Client: The target is a UrcA family protein from Xanthobacteraceae: MRSLILALVGAGVMTSAAQAEPILPAQDRAGALLKYQLLVVQDRRATLEAFTGKSMRNQAVFQNLDACTLRQTTEDGAAGMRLSKVIAACVKELNL

The starting nanobody, numbered sequentially along its chain, is: QVQLQESGGGLVQAGGSLRLSCAASGRTSGIFAMAWFRQTPGKEREFVAAIELSEGITLYADSVKGRLTISRGNAKNTVSLQMNVLKPDDTAVYYCAALALTRSRRELYWGQGTQVTVSS

Structure prediction before any mutation:
Amino acid sequence: MRSLILALVGAGVMTSAAQAEPILPAQDRAGALLKYQLLVVQDRRATLEAFTGKSMRNQAVFQNLDACTLRQTTEDGAAGMRLSKVIAACVKELNL
Amino acid sequence: QVQLQESGGGLVQAGGSLRLSCAASGRTSGIFAMAWFRQTPGKEREFVAAIELSEGITLYADSVKGRLTISRGNAKNTVSLQMNVLKPDDTAVYYCAALALTRSRRELYWGQGTQVTVSS
Repeated sequence: MRSLILALVGAGVMTSAAQAEPILPAQDRAGALLKYQLLVVQDRRATLEAFTGKSMRNQAVFQNLDACTLRQTTEDGAAGMRLSKVIAACVKELNL
Repeated sequence: QVQLQESGGGLVQAGGSLRLSCAASGRTSGIFAMAWFRQTPGKEREFVAAIELSEGITLYADSVKGRLTISRGNAKNTVSLQMNVLKPDDTAVYYCAALALTRSRRELYWGQGTQVTVSS
């Protein structure tokens, strides 16, 4: 319930407050992984496309890469890692 | 299965300060971050600040940078929001949120909210 509304607010802000845009590689700084956790699904998809250079139109590819990226926050030290490094590790883990 | 209890809201004059607190209880083992959101009537809930609990990495909305500070509390799964130089535009219901992860699914849990009213 509230998580869907929160996710939509994140995505919907593209038209005004600019707090729910995809993360671009130039914005890969401390906190980017935490920001990824707060994005709506459309902005997470766009973020993965921007970082990998690959289309995320295949739903299974997107879902697996997204789930792997989201999961990394529970591992020791992952919270401080660059989002690009986390995404790259997930790409390797999934043989993408 | 996660309960969030906010406290510290109230009425304050513009330029004043408030400190909000939130504690998570219940099945808290999967919580990795906590956050504050706010909502005014007729608008969608907006992100204010978040903190990752293990290393303390923070994230702020541009509209609150330099005025609001999120920090971890002394107790596990507790956060606070120090709110300084408050403006009437900061008037809203402030919601605590907890981010938890179970296998491949991110979950968000919400508190009931606490009213902050900033009079001019």

Consultant: All structures and binding effects here are predictions, not laboratory measurements.

Client: The first candidate is E52M. The binder's Glu52, in CDR2, rests against the target's Ala79. What happens?

Consultant: It comes out behind the starting design in the prediction. No reliable binding arrangement emerges, so contacts cannot explain why. The start remains the reference, the design that each candidate builds on and is compared with.

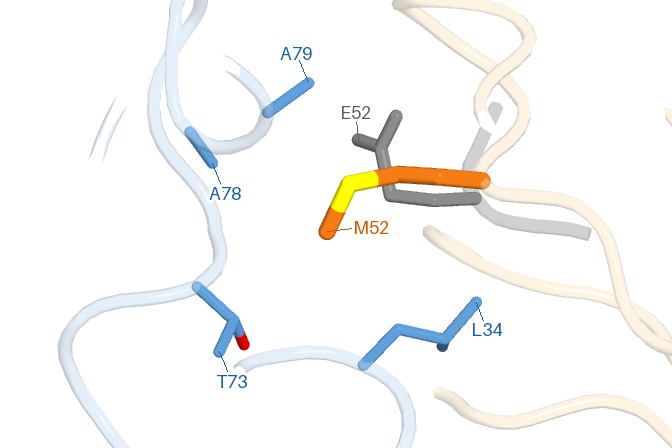
E52M near target Leu34, Thr73 and Ala79, with the old side chain gray, the new one orange and target residues blue. Dashes in these pictures mark polar contacts in a single prediction; the text follows the consensus of the predictions, so the two can differ.

Client: What about F32D, E55G and R103S together? Phe32 in CDR1 contacts target Gln37 and Thr73. Glu55 in CDR2 touches target Ala79 and hydrogen-bonds to Gly80's backbone, while Arg103 in CDR3 has no consistent partner.

Consultant: The predicted effect is strongly negative, and the binder's placement is uncertain. Losing the aromatic packing or the hydrogen bond could matter, but no single change can be blamed.

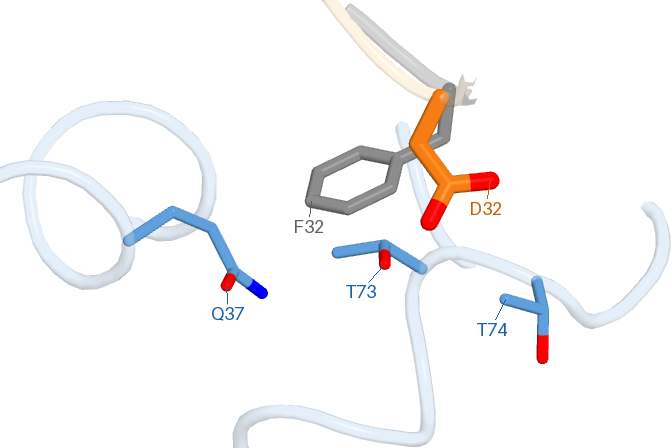
F32D overlaid on the reference pose, with target Gln37, Thr73 and Thr74.

Client: And A50L, L59D and R106Y? In CDR2, Ala50 meets target Leu34 and Leu59 meets Lys35. Arg106 in CDR3 hydrogen-bonds to the backbone of target Gln37, near the target's likewise positive Arg44.

Consultant: This candidate underperforms badly in silico and has no dependable pose. Added bulk, a new negative charge and the lost arginine are all possible causes.

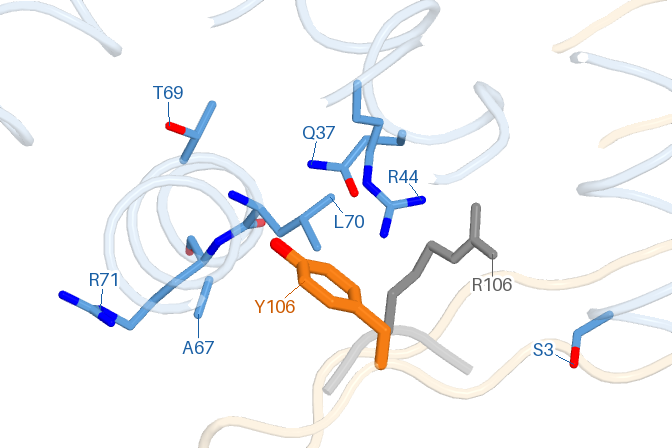
R106Y overlaid on the reference pose, with target Gln37, Arg44 and Leu70.

Client: In CDR3, Ser104 only grazes target Ala67. What does S104F do?

Consultant: Predicted binding is essentially unchanged, so serine stays. The ring lies against target Arg71, and the binder's framework Glu44 picks up target Thr15, but these added contacts bring no clear benefit.

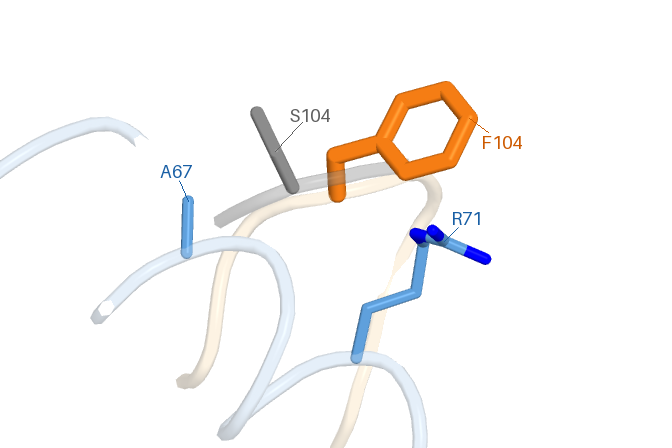
S104F beside target Ala67 and Arg71.

Client: What if R106Y comes alone, replacing the arginine that bonds to target Gln37's backbone?

Consultant: It is predicted to weaken binding greatly, with no convincing pose. Arginine can donate hydrogen bonds to backbone carbonyls at the end of a long reach, which probably outweighs any repulsion from target Arg44.

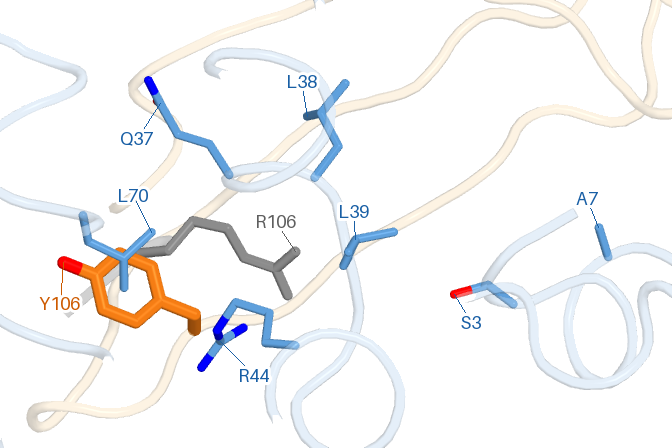
R106Y among target Gln37, Leu38, Leu39, Arg44 and Leu70.

Client: Ile57 in CDR2 sits against target Ala79. How does I57L fare?

Consultant: It comes out ahead in the prediction and becomes the reference. The binder shifts, and Leu57 meets target Gly31. Leucine branches farther from the backbone than isoleucine, which may suit the surface left open by a glycine.

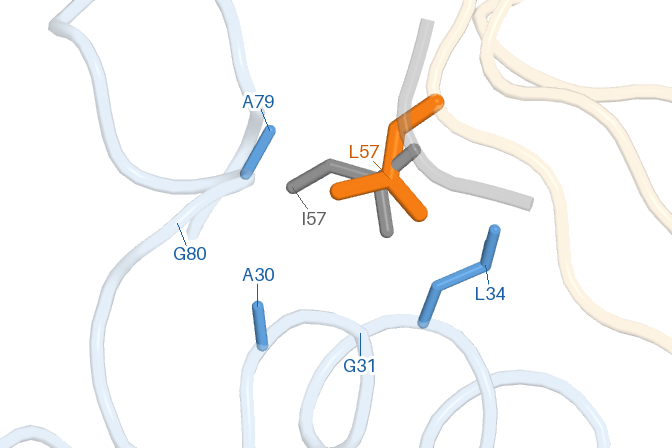
I57L with target Gly31, Leu34 and Ala79.

Client: In this reference, Glu52 touches target Thr74 and hydrogen-bonds to it. What about E52D?

Consultant: The change is predicted to destabilize the complex severely, and no trustworthy pose results. Aspartate keeps the charge but is one carbon shorter, so reach may matter here.

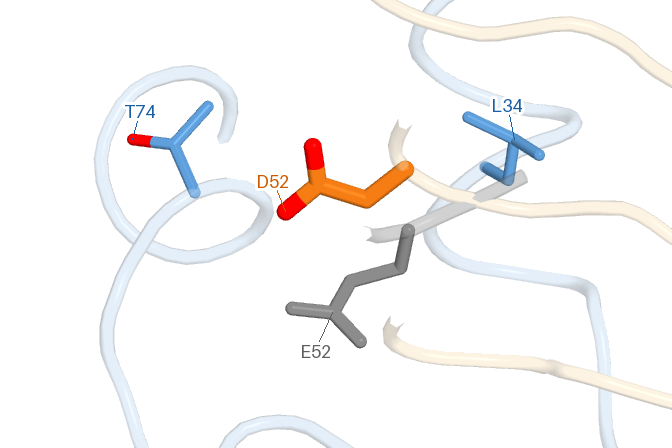
E52D near target Leu34 and Thr74.

Client: Next are F32H, L101I and S104G. Phe32 now contacts target Gln37, Leu101 in CDR3 meets target Arg71 and Thr73, and Ser104 also leans on Arg71.

Consultant: Together they outperform the reference in silico, and all three carry forward. In a shifted pose, His32 hydrogen-bonds to target Gln37, Ile101 nestles against Gln37 and Leu70, and Gly104 skims Ala67, Leu70 and Arg71. Arg106 gains a bond to target Leu38's backbone, while binder Phe37 and Leu57 lose Leu38 and Gly31, respectively. The new hydrogen bonds may help, but the credit belongs to the set.

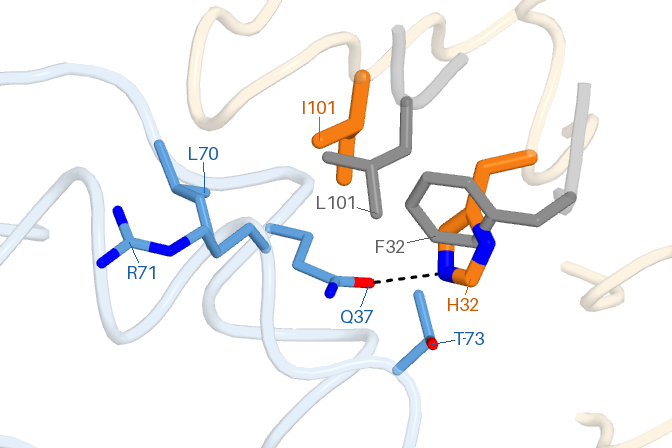
L101I and F32H with target Gln37, Leu70, Arg71 and Thr73.

Client: Glu52 now only brushes target Leu34 and Ala79. What does E52W give?

Consultant: A large negative predicted effect. Tryptophan contacts target Leu34 and Leu38 and hydrogen-bonds to Gln37, but the binder adopts a different pose. The bulky ring may make those contacts at the expense of a better overall fit.

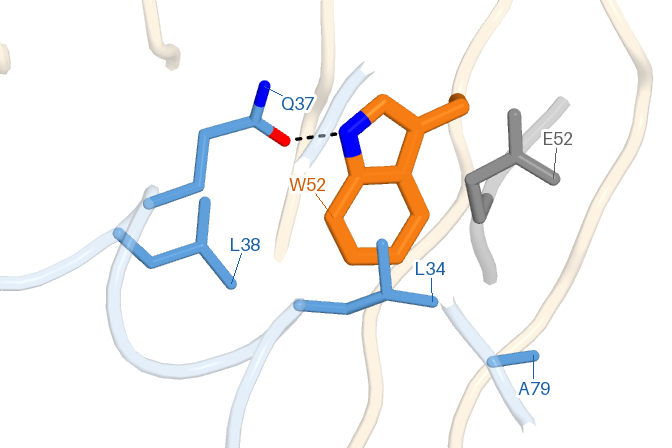
E52W with target Leu34, Gln37, Leu38 and Ala79.

Client: Its neighbor Ile51 makes marginal contact with target Leu34. How about I51S?

Consultant: That underperforms in silico. Serine keeps the same faint contact, though the binder moves. The contacts offer little explanation; isoleucine may support the shape of CDR2 from within.

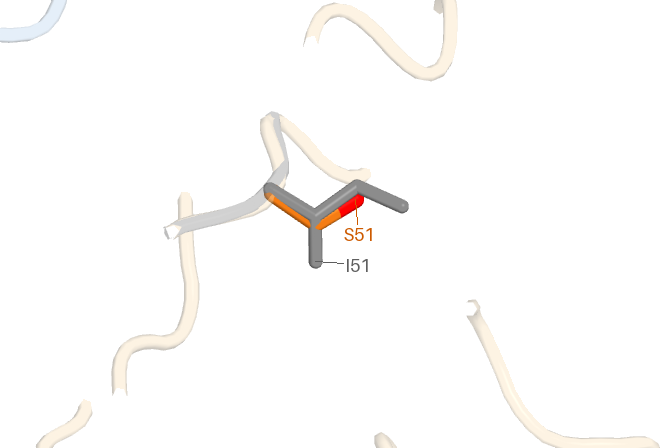
I51S, with the earlier binder overlaid on the new pose and no target residue close enough to draw.

Client: And H32L, at the histidine that hydrogen-bonds to target Gln37?

Consultant: It is predicted to weaken binding. Leu32 rests on target Thr74, the pose shifts, and binder Leu57 loses contact with target Ala79. Leucine's side chain cannot hydrogen-bond, and a flat, polar ring may suit these polar neighbors better.

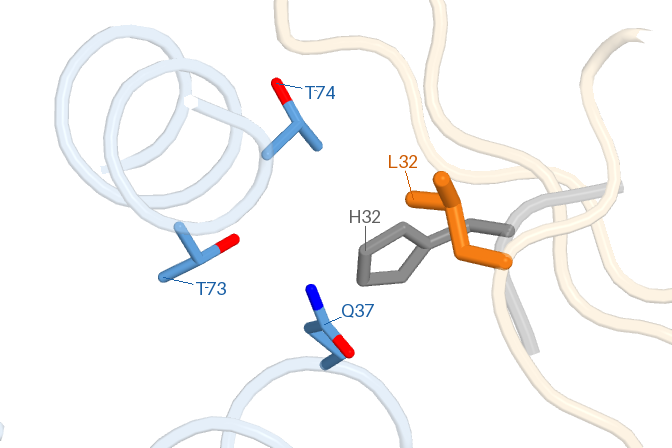
H32L beside target Gln37, Thr73 and Thr74.

Client: Leu108 in CDR3 just reaches target Leu38. What happens with L108Y?

Consultant: The candidate falls far behind in the prediction. Without a reliable pose the cause is unclear, though there may be no room for the larger ring.

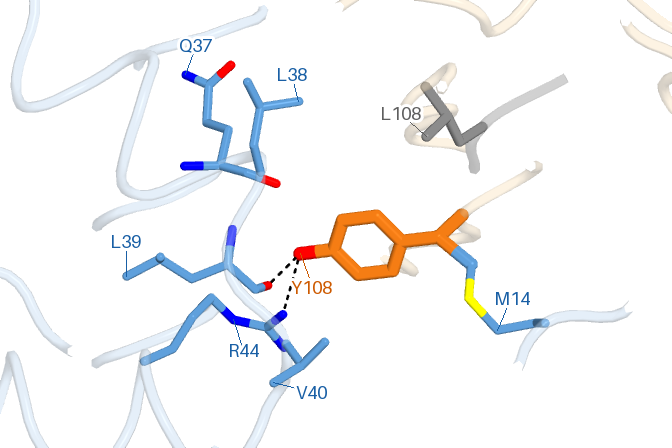
L108Y near target Leu38, Leu39, Val40 and Arg44.

Client: Arg106 now bonds to the backbone of target Gln37, Leu38 and Leu39 and lies against Leu70, still near Arg44. What about R106F?

Consultant: It is predicted to destabilize the complex greatly, leaving the pose unresolved. Phenylalanine's ring cannot donate those hydrogen bonds. Together with the tyrosine result, this suggests that aromatic packing is a poor substitute for them.

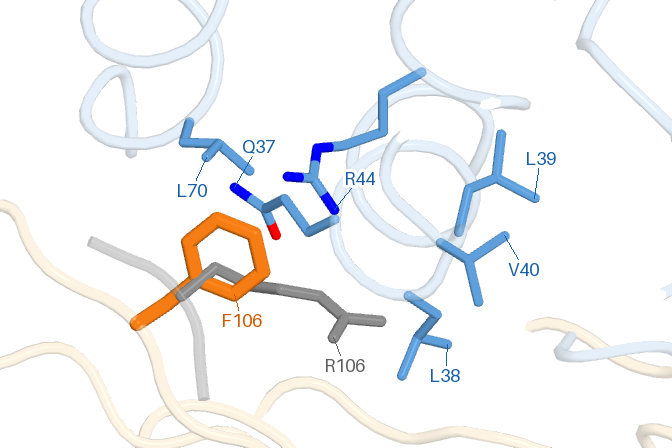
R106F overlaid on the reference pose, with target Gln37, Leu38, Leu39, Arg44 and Leu70.

Client: Back at Glu52, with its light touch on target Leu34 and Ala79, how does E52L do?

Consultant: It underperforms by a wide margin in silico and finds no clear placement. Methionine, aspartate, tryptophan and leucine all trail glutamate, so both length and charge may count, although its sparse contacts do not show why.

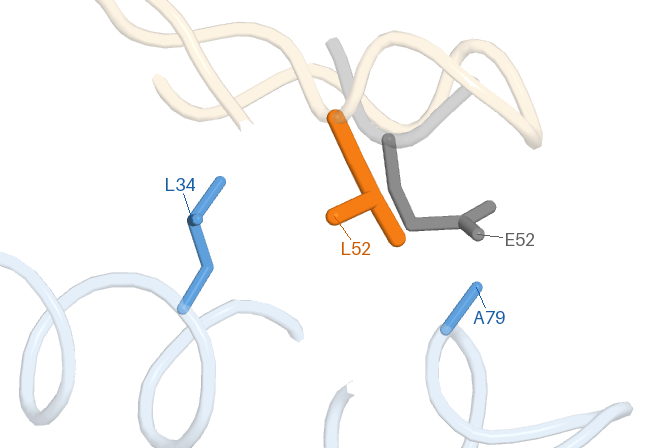
E52L with target Leu34 and Ala79.

Client: Ala33 in CDR1 lightly contacts target Leu34. What does A33N do?

Consultant: The predicted effect is sharply negative. Asn33 presses against Leu34 and hydrogen-bonds to target Gln37, but the binder shifts, His32 loses its own bond to Gln37, and binder Leu99 leaves target Leu38. The larger side chain seems to disturb its neighbors' fit.

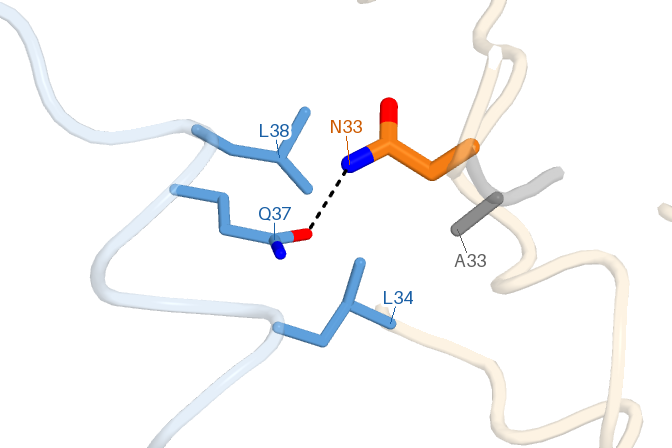
A33N beside target Leu34, Gln37 and Leu38.

Client: That Leu99, in CDR3, sits against target Gln37 and Leu38 in the reference. What about L99V?

Consultant: It is predicted to strengthen binding and becomes the reference. Valine keeps both partners in a shifted pose, although the hydrogen bonds from His32 to target Gln37 and from Arg106 to target Leu38 disappear. The shorter side chain may let the surfaces settle together more comfortably, but the contacts alone do not explain the gain.

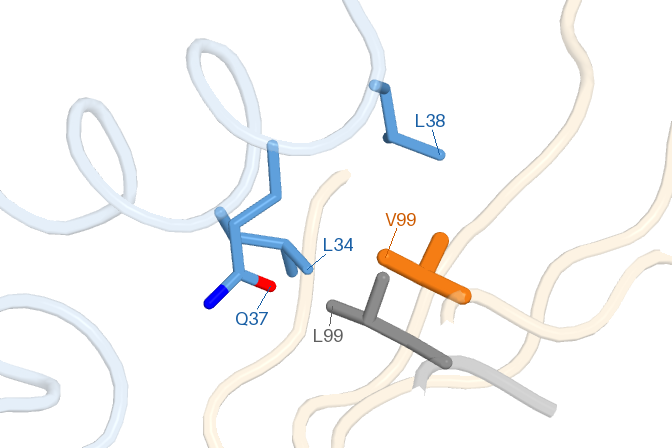
L99V with target Leu34, Gln37 and Leu38.

Client: Gly104 skims target Ala67, Leu70 and Arg71. What if G104S restores the serine?

Consultant: It comes out behind in the prediction, so glycine stays. Serine retains only a glancing contact with Ala67. This isolates a benefit of glycine in the current design, perhaps from its small size or backbone freedom.

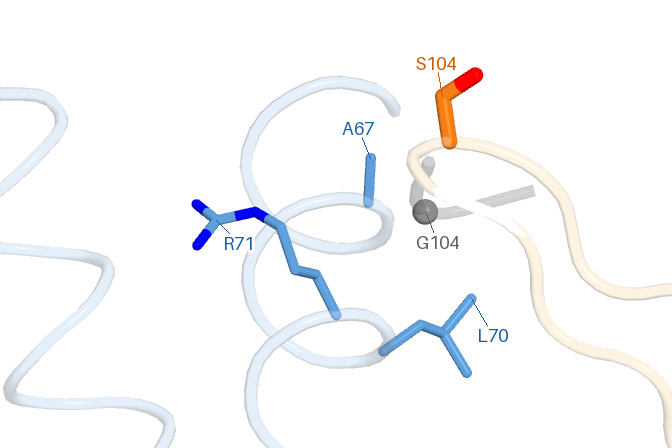
G104S near target Ala67, Leu70 and Arg71.

Client: And I51L, where isoleucine still grazes target Leu34?

Consultant: The predicted effect is negative. Leucine grazes Leu34 too. His32 regains its bond to target Gln37 and binder Phe37 meets target Ala18, while Glu52 loses target Ala79. Since serine also trails, isoleucine's particular shape may help position CDR2.

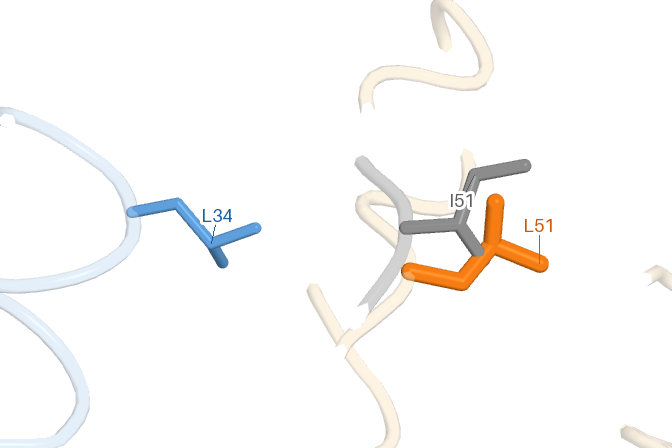
I51L beside target Leu34.

Client: Which design is best overall?

Consultant: The one carrying F32H, I57L, L99V, L101I and S104G: QVQLQESGGGLVQAGGSLRLSCAASGRTSGIHAMAWFRQTPGKEREFVAAIELSEGLTLYADSVKGRLTISRGNAKNTVSLQMNVLKPDDTAVYYCAAVAITRGRRELYWGQGTQVTVSS

It comes out far ahead of the start in the prediction, with moderate confidence in the modelled interface.

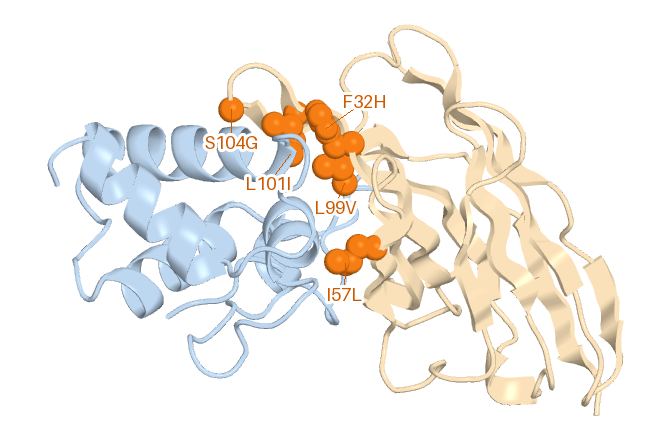
The final complex, with the target pale blue, the binder pale orange and side chains that differ from the start as orange spheres.

Client: So what does this target want from a binder?

Consultant: In CDR3, the predictions favor arginine at 106, bonding to the backbone of target Gln37 and Leu39 despite nearby Arg44. They also favor compact hydrophobic side chains against the target's helices: Val99 on Gln37 and Leu38, and Ile101 on Gln37, Leu70 and Thr74, though Ile101 is never assessed alone. Glycine is preferred to serine at 104. In CDR1, histidine at 32, resting on target Thr74, is preferred to leucine.

CDR2 completes the modelled interface. Ala50 and Leu59 meet target Leu34 and Lys35, respectively, while Glu52, Glu55 and Leu57 gather around Ala79 in a target loop, with Glu55 bonding to Gly77's backbone.

The predictions argue against aromatics at 106, tyrosine at 108, asparagine at 33, and replacing Ile51 or Glu52. They also favor judging the whole fit, since a lightly contacting residue can matter and a new hydrogen bond can accompany weaker predicted binding.